Q: The target is 1,4-dihydroxy-2-naphthoyl-CoA hydrolase from Phycisphaerae: MPNTELHRISGSLRLGRTDAAGVLYFASAFELAHEAIESYFDSCGCGLKTLLKSGPYLPIVHAEADFKSPLRTGEIFFTAIETLECSARSIAISLRLVTPNDQTIATVKIVHACIDPATGKAIDIPLSLRSRISKAK

The starting nanobody, numbered sequentially along its chain, is: QVQLQESGGGLVQAGGSLRLSCAASGSVSSSSSWTWYRQAPGKQREWVATMFSKGKESYASSVEGRFTLSRDNAKNTVYLQMNSLKPEDTAVYYCNLASVNDEYWGQGTQVTVSS

Backbone model:
């Protein structure tokens, strides 16, 4: 059966993101995940430039990953955003790094808080932002 | 070495349908996936749909239920059936064929959906 995902980007694993054995360095999984998140927000019209100018701050308050199989230098992969769940004041995003043959490299979860840049306090996710990124309008 | 050729684009009224084709010349790895992307003027390239070698299909939420992948392995060709087209679907559509070792891109085919 077909799956529905929010977003997917492709990449090739650069040497600088590998460990001494030439395999994806564990911390680089978070950088790759965030690149997909930024690309998705851009596609929704709420990219980083827009948010910095007039939107809330979205600091990362939680990140976790599980590693399932290796990815080696130069290999091609996808970073897929599988789900995005909004609470009142946070955005939880689940991602999968995956090979072109659909083998899971890693799963990643990133949670952003929603902060008013003027007050520094947690605020509800603005309705316009929520509707653009949730696709569940 | 593989070359990809997209076809089937054109001008269509909103609510209409188009079927895109992507044909590969040369040897295609049995572990490769086929992906459609699209790019509207002034926007970043957007993922549309992927078909994996074992038949699993994945769709962007913006097109799910309206667009359908299919393939003809004998012709090394993948198709994207686009129904219920909207002006927001206007873009150049690109075919991508990728394995862990190799990635190939077509030159694109224009789809224009008028209101």
């Amino acid at each position: 059966m077909p799956n529905t995902e929010l977003h997917r980007i492709s990449g090739s694993l650069r040497l600088g993101r590998t460990d001494a054995a030439g395999v994806l360095y564990f911390a680089s999984a978070f950088e790759l995940a965030h690149e997909a998140i930024e690309s998705y927000f851009d596609s929704c019209g709420c990219g980083l430039k827009t948010l910095l100018k007039s939107g809330p701050y979205l600091p990362i308050v939680h990140a976790e990953a599980d590693f399932k199989s290796p990815l080696r230098t130069g290999e091609i992969f996808f970073t897929a955003i599988e789900t995005l769940e909004c609470s009142a004041r946070s955005i939880a995003i689940s991602l999968r790094l995956v090979t072109p043959n659909d083998q899971t490299i890693a799963t990643v979860k990133i949670v952003h808080a929603c902060i008013d840049p003027a007050t520094g306090k947690a605020i509800d996710i603005p309705l316009s932002l929520r509707s653009r990124i949730s696709k569940a309008k | 070495q593989v070359q990809l050729q997209e076809s089937g684009g054109g001008l269509v009224q909103a609510g209409g349908s188009l079927r895109l084709s992507c044909a590969a010349s040369g040897s295609v790895s049995s572990s490769s996936s086929w992906t459609w992307y699209r790019q509207a003027p002034g926007k970043q390239r957007e993922w549309v749909a992927t078909m994996f070698s074992k038949g699993k299909e994945s769709y962007a939420s913006s097109v799910e239920g309206r667009f359908t992948l299919s393939r003809d392995n004998a012709k090394n060709t993948v198709y994207l059936q686009m129904n219920s087209l909207k002006p927001e679907d206007t873009a150049v559509y690109y075919c991508n064929l990728a394995s862990v070792n190799d990635e190939y891109w077509g030159q694109g085919t224009q789809v224009t959906v008028s209101s």

A: All structures and binding outcomes here are computed, and none has been checked by experiment.

Q: What does K56R in CDR2 do?

A: It gives a far poorer predicted binder. K56 forms a salt bridge with target D102, close to the positively charged R96, but the variant has no reliable placement. Arginine keeps the charge, so these contacts don't explain the loss.

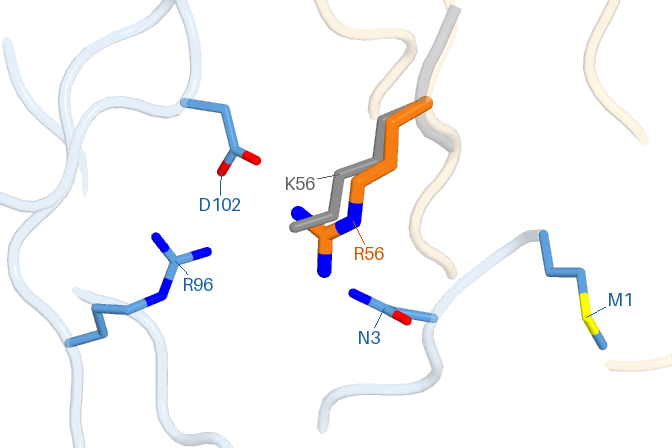
K56R on the earlier pose near target M1, N3, R96 and D102, with the old side chain gray, the new one orange and target residues blue. Each close-up shows one of several predicted models, with close polar atoms joined by dashes; only those that persist from model to model count as bonds in the text.

Q: And S33N/K56P/S99T, spanning all three CDRs?

A: It ranks far worse, with no dependable pose. S33 originally rests against target P100, and S99 grazes I76 and P100. Proline cannot keep the salt bridge of K56 and restricts the backbone, though any of the mutations could be responsible.

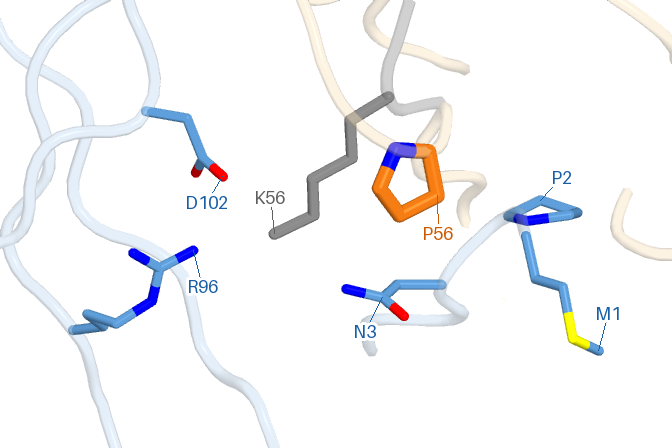
K56P on the earlier pose, near target M1, P2, N3, R96 and D102.

Q: What about N101L in the binder's CDR3?

A: It is predicted to destabilize the complex greatly. The asparagine only brushes target I76, so its contacts say little about why the variant cannot be placed with confidence.

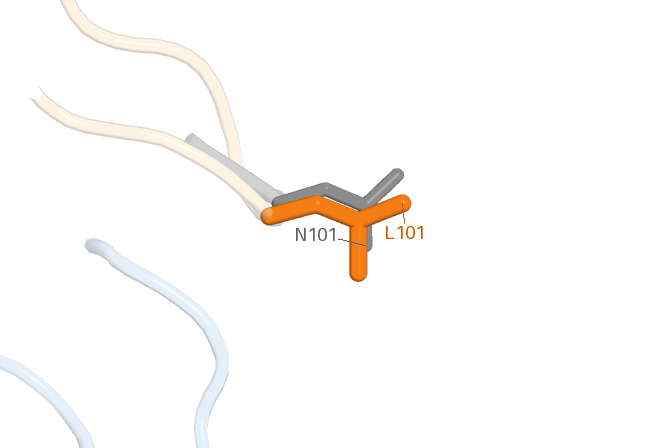
Binder N101L on the earlier pose, with no target residue close enough to draw.

Q: How does S33A in CDR1 fare?

A: It comes out ahead in the prediction and becomes the working design. Serine lies against target P100, while alanine reaches both P100 and F78, and binder F52 gains contact with F78 too. Dropping the hydroxyl probably suits this nonpolar patch.

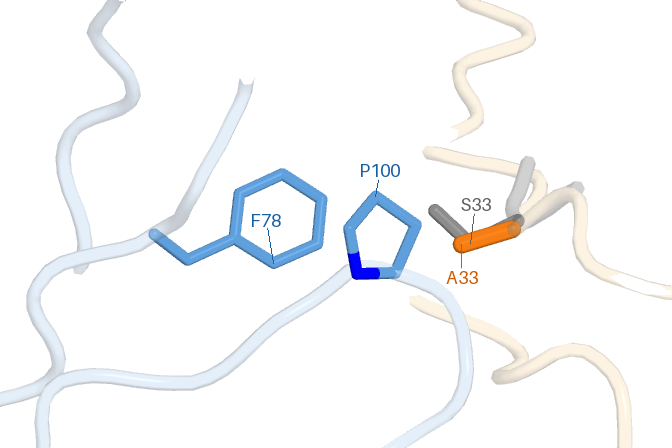
S33A beside target F78 and P100.

Q: What if F52Y is added in CDR2?

A: Affinity is expected to fall sharply, and the pose becomes uncertain. F52 nestles among target R8, F78, V98, P100 and D102. That partly hydrophobic site may have no room or hydrogen-bond partner for an extra hydroxyl.

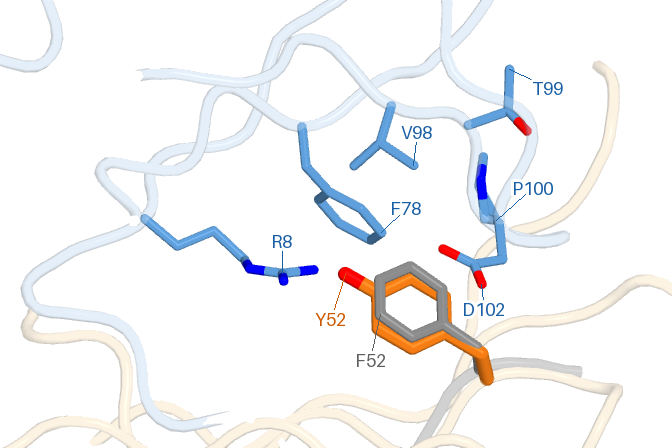
F52Y on the earlier pose, among target R8, F78, V98, T99, P100 and D102.

Q: How about S31L/S53A/S58T, in CDR1 and CDR2?

A: It ranks worse than the working design and docks differently. Position 31 drifts from the fringe of target P100 and N101 toward I76. Position 53 loses its backbone hydrogen bond to P100 and its contact with N101, while 58 gives up a hydrogen bond to E5 and merely grazes N101. The blame cannot be divided here.

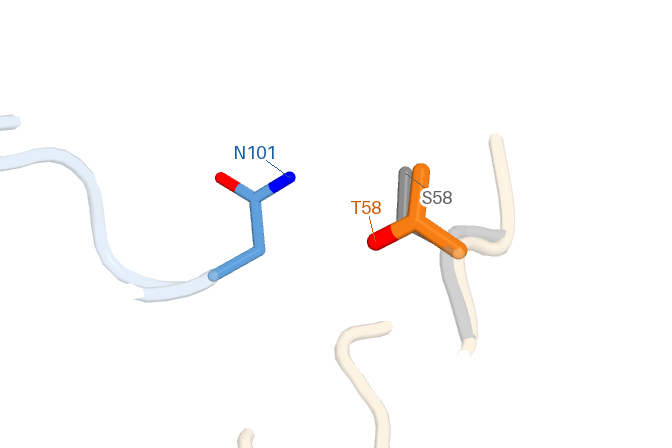
S58T near target N101, with the old binder laid onto the new pose.

Q: What does V100L do in CDR3?

A: The prediction is essentially unchanged, and valine stays. Both residues lie against target E75 and T99 and make a backbone hydrogen bond with I76. That bond needs no particular side chain, which may explain the tolerance.

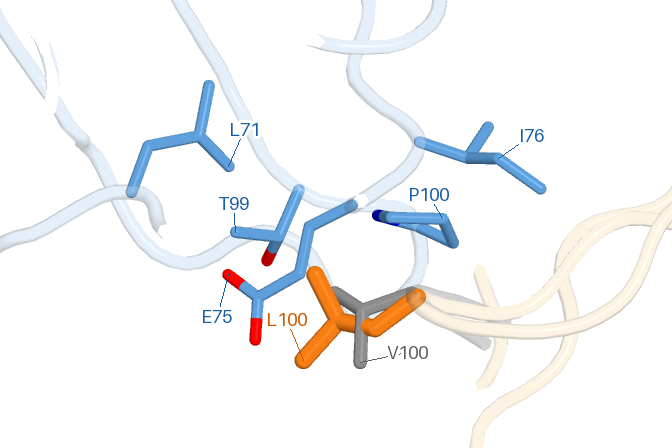
V100L among target L71, E75, I76, T99 and P100.

Q: And A33S/F52Y/S99T?

A: It falls far behind in the prediction, without a credible pose. It puts hydroxyls on both residues that meet target F78 and P100, and enlarges the peripheral S99. F52Y alone has a similar effect and could account for this.

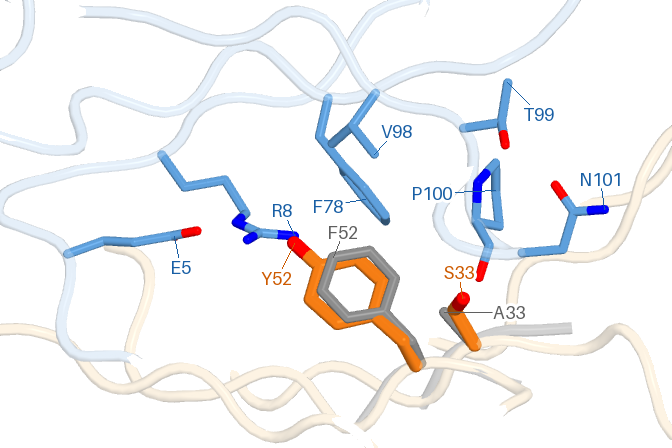
F52Y and A33S on the earlier pose, near target E5, R8, F78, V98, T99, P100 and N101.

Q: What happens with A33P?

A: It is a much poorer predicted binder. The pose changes, and proline keeps target P100 but loses F78. Being nonpolar seems insufficient here, perhaps because the ring constrains the CDR1 backbone.

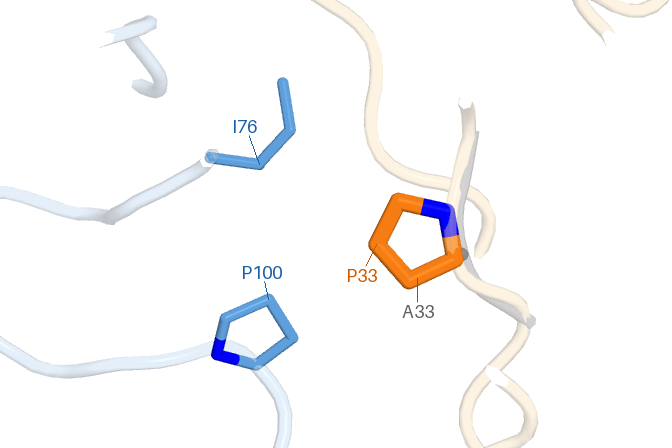
A33P near target I76 and P100, with the old binder laid onto the new pose.

Q: And A33R?

A: It ranks far worse, and no trustworthy pose emerges. A long, charged side chain probably fits badly where alanine's methyl meets target F78 and P100.

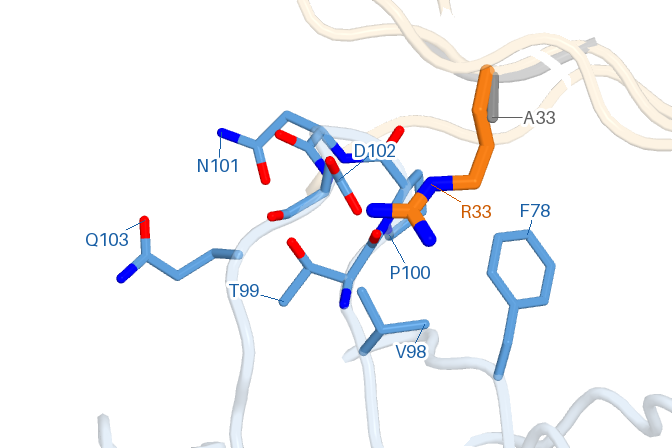
A33R on the earlier pose, near target F78 and the stretch from V98 to Q103.

Q: What does T50W in CDR2 do?

A: It is expected to reduce affinity greatly, leaving the placement unresolved. T50 only skims target R8, but light contact need not mean spare room, and tryptophan may crowd the interface.

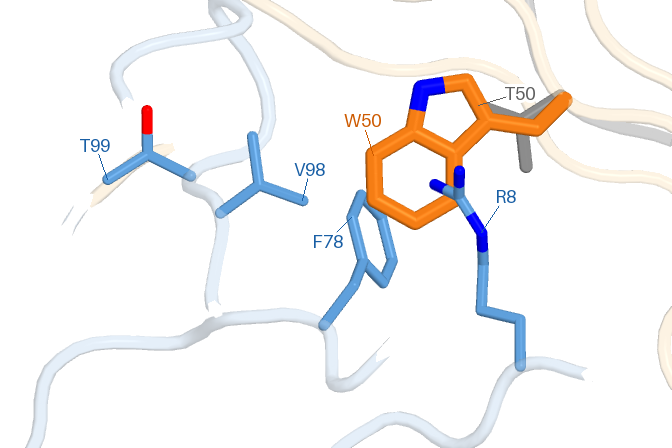
T50W on the earlier pose, near target R8, F78, V98 and T99.

Q: How does S31D/S32N/S58Y compare?

A: It ranks about level and is not kept. In a different pose, D31 brushes target G74 and I76, and N32 brushes I76, whereas both serines lie at the edge of P100. Y58 leans on target N101 in place of the hydrogen bond to E5, so similar rankings can hide different interfaces.

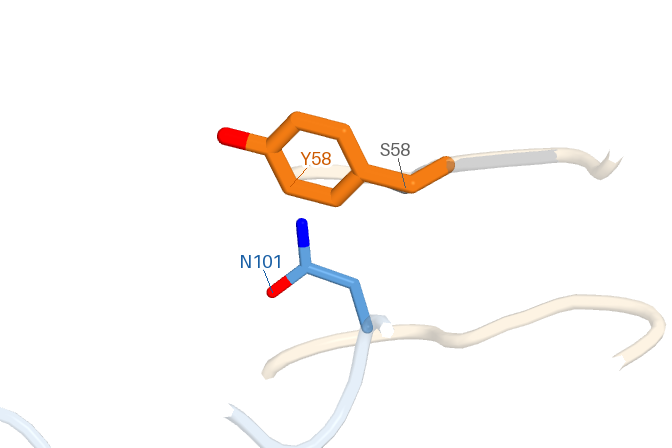
S58Y near target N101, with the old binder laid onto the new pose.

Q: What about K56R/S58T/V100T?

A: It is a better predicted binder and becomes the working design. R56 keeps the salt bridge to target D102 and touches M1, though it sits near the like-charged R8. T58 rests on E5 and hydrogen-bonds to R8. T100 retains E75 and the backbone bond to I76, but loses T99.

Elsewhere, binder S31 settles against target N101, and S53 hydrogen-bonds to it. Binder E57 loses its backbone bond to target N3, and Y59 its contact with P2. No single mutation can take the credit, and since K56R alone ranks far worse in the starting design, context evidently matters.

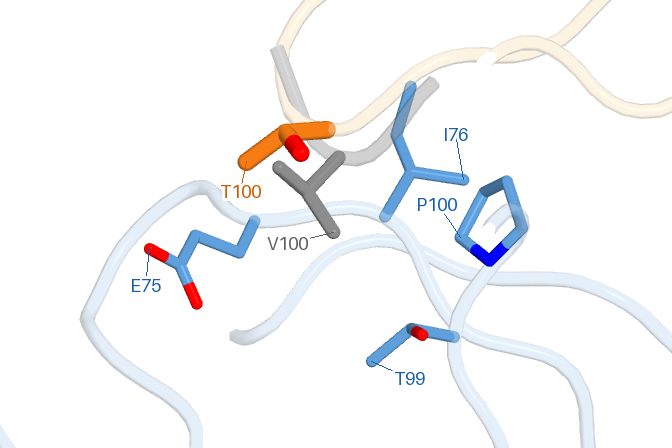
V100T beside target E75, I76, T99 and P100.

Q: What does S53A do on this background?

A: It leaves predicted affinity about the same, so serine stays. The hydrogen bond to target N101 goes, but alanine sits against that residue and makes a backbone bond with P100, while binder R56 adds packing against D102. These changes may offset one another.

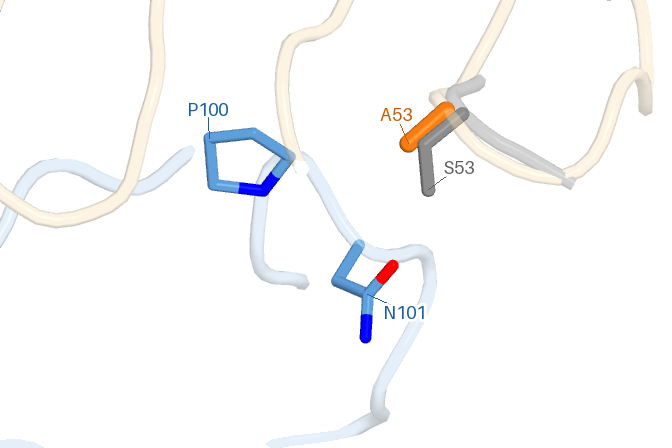
S53A beside target P100 and N101.

Q: And S31H/S53M/S99Y?

A: It comes out far behind in the prediction, in another pose. H31 leaves target N101 for I76 and a hydrogen bond to the G74 backbone. M53 holds no lasting contact, and Y99 forms a backbone hydrogen bond with target S10. The added bulk may displace the binder, and the new bonds apparently don't compensate.

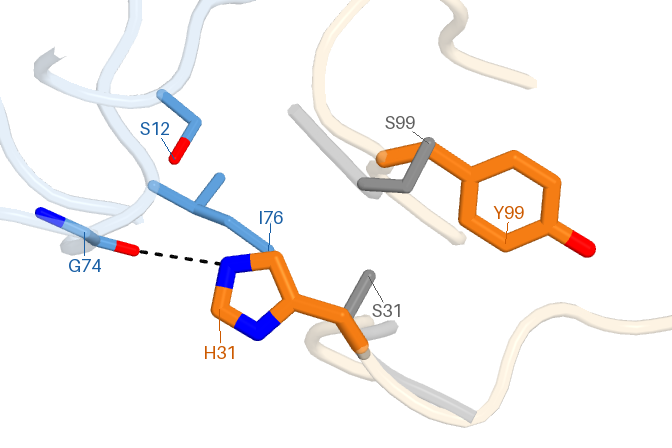
S31H and S99Y near target S12, G74 and I76, with the old binder laid onto the new pose.

Q: How does S31D/T50D/R56Q fare?

A: It is predicted to destabilize the complex severely, with no convincing pose. Glutamine cannot form the salt bridge to target D102, and aspartates replace neutral residues beside N101 and R8. The more negative surface may suit D102 poorly, but the effects are not separated.

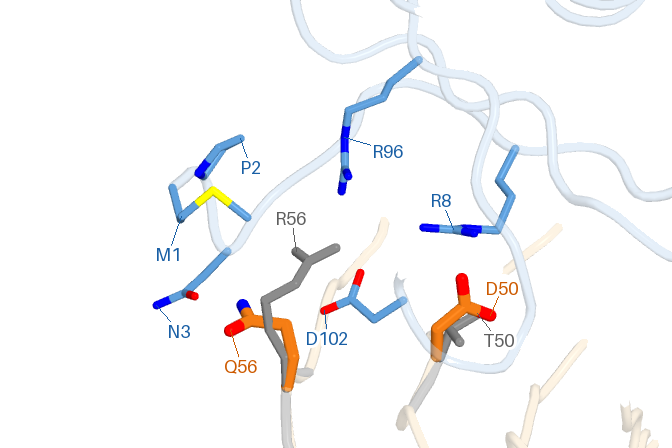
R56Q and T50D on the earlier pose, near target M1, P2, N3, R8, R96 and D102.

Q: What about S31L alone?

A: It ranks worse. Serine sits against target N101, whereas leucine contacts I76. The new hydrophobic pairing seems not to repay the loss of the original fit.

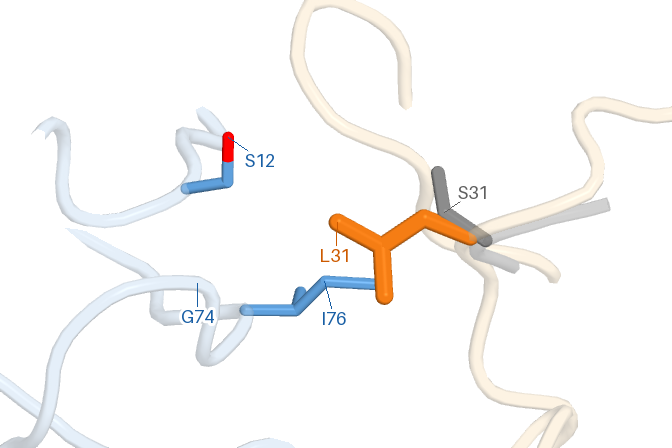
S31L near target S12, G74 and I76, with the old binder laid onto the new pose.

Q: And S31K/F52R/S99N?

A: It is a far poorer predicted binder. K31 still meets target N101, and N99 stays peripheral. R52 forms a salt bridge with D102, but gives up F78, V98 and P100 and lies near the positive R8 and R96. Binder R56 loses its own bridge, and A33 loses F78. Disruption of the hydrophobic patch is a likely cause, though F52R is not isolated.

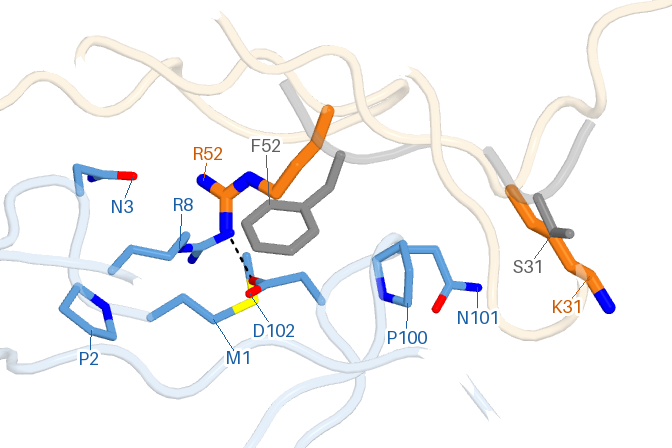
F52R and S31K near target M1, P2, N3, R8, P100, N101 and D102.

Q: Which design is best overall?

A: The one carrying S33A/K56R/S58T/V100T, which ranks far better than the start and has a confidently predicted interface: QVQLQESGGGLVQAGGSLRLSCAASGSVSSSSAWTWYRQAPGKQREWVATMFSKGRETYASSVEGRFTLSRDNAKNTVYLQMNSLKPEDTAVYYCNLASTNDEYWGQGTQVTVSS

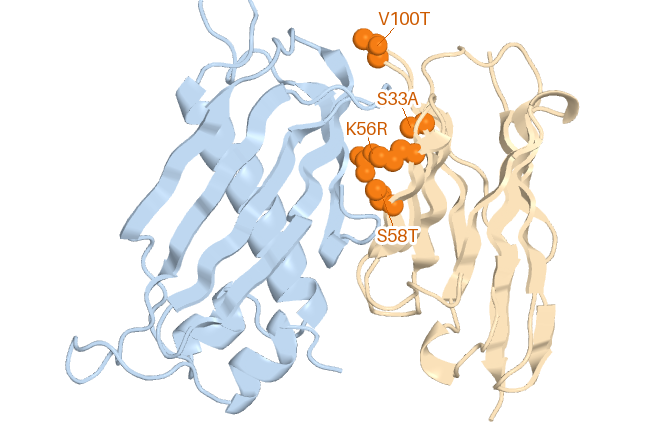
The final complex, with the target pale blue, the binder pale orange and side chains that differ from the start as orange spheres.

Q: What does this target want from a binder?

A: The predictions favor a small nonpolar alanine at 33 and phenylalanine at 52, together covering target F78 and P100. They favor a positive residue at 56 paired with target D102, with arginine succeeding in the company of A33, T58 and T100. T58 supplies a hydrogen bond to target R8.

The binder also holds the target's N-terminal stretch: W47 lies on E5, H7 and R8, E64 meets T4, and the backbones of Y59 and S61 bond to N3 or E5. These binder positions are never varied. Position 100 makes a backbone bond to target I76 as valine, leucine or threonine. Beside target N101, the predictions favor serine over leucine at 31 and accept serine or alanine at 53.

They disfavor proline or arginine at 33, tyrosine and probably arginine at 52, tryptophan at 50, and leucine at binder position 101.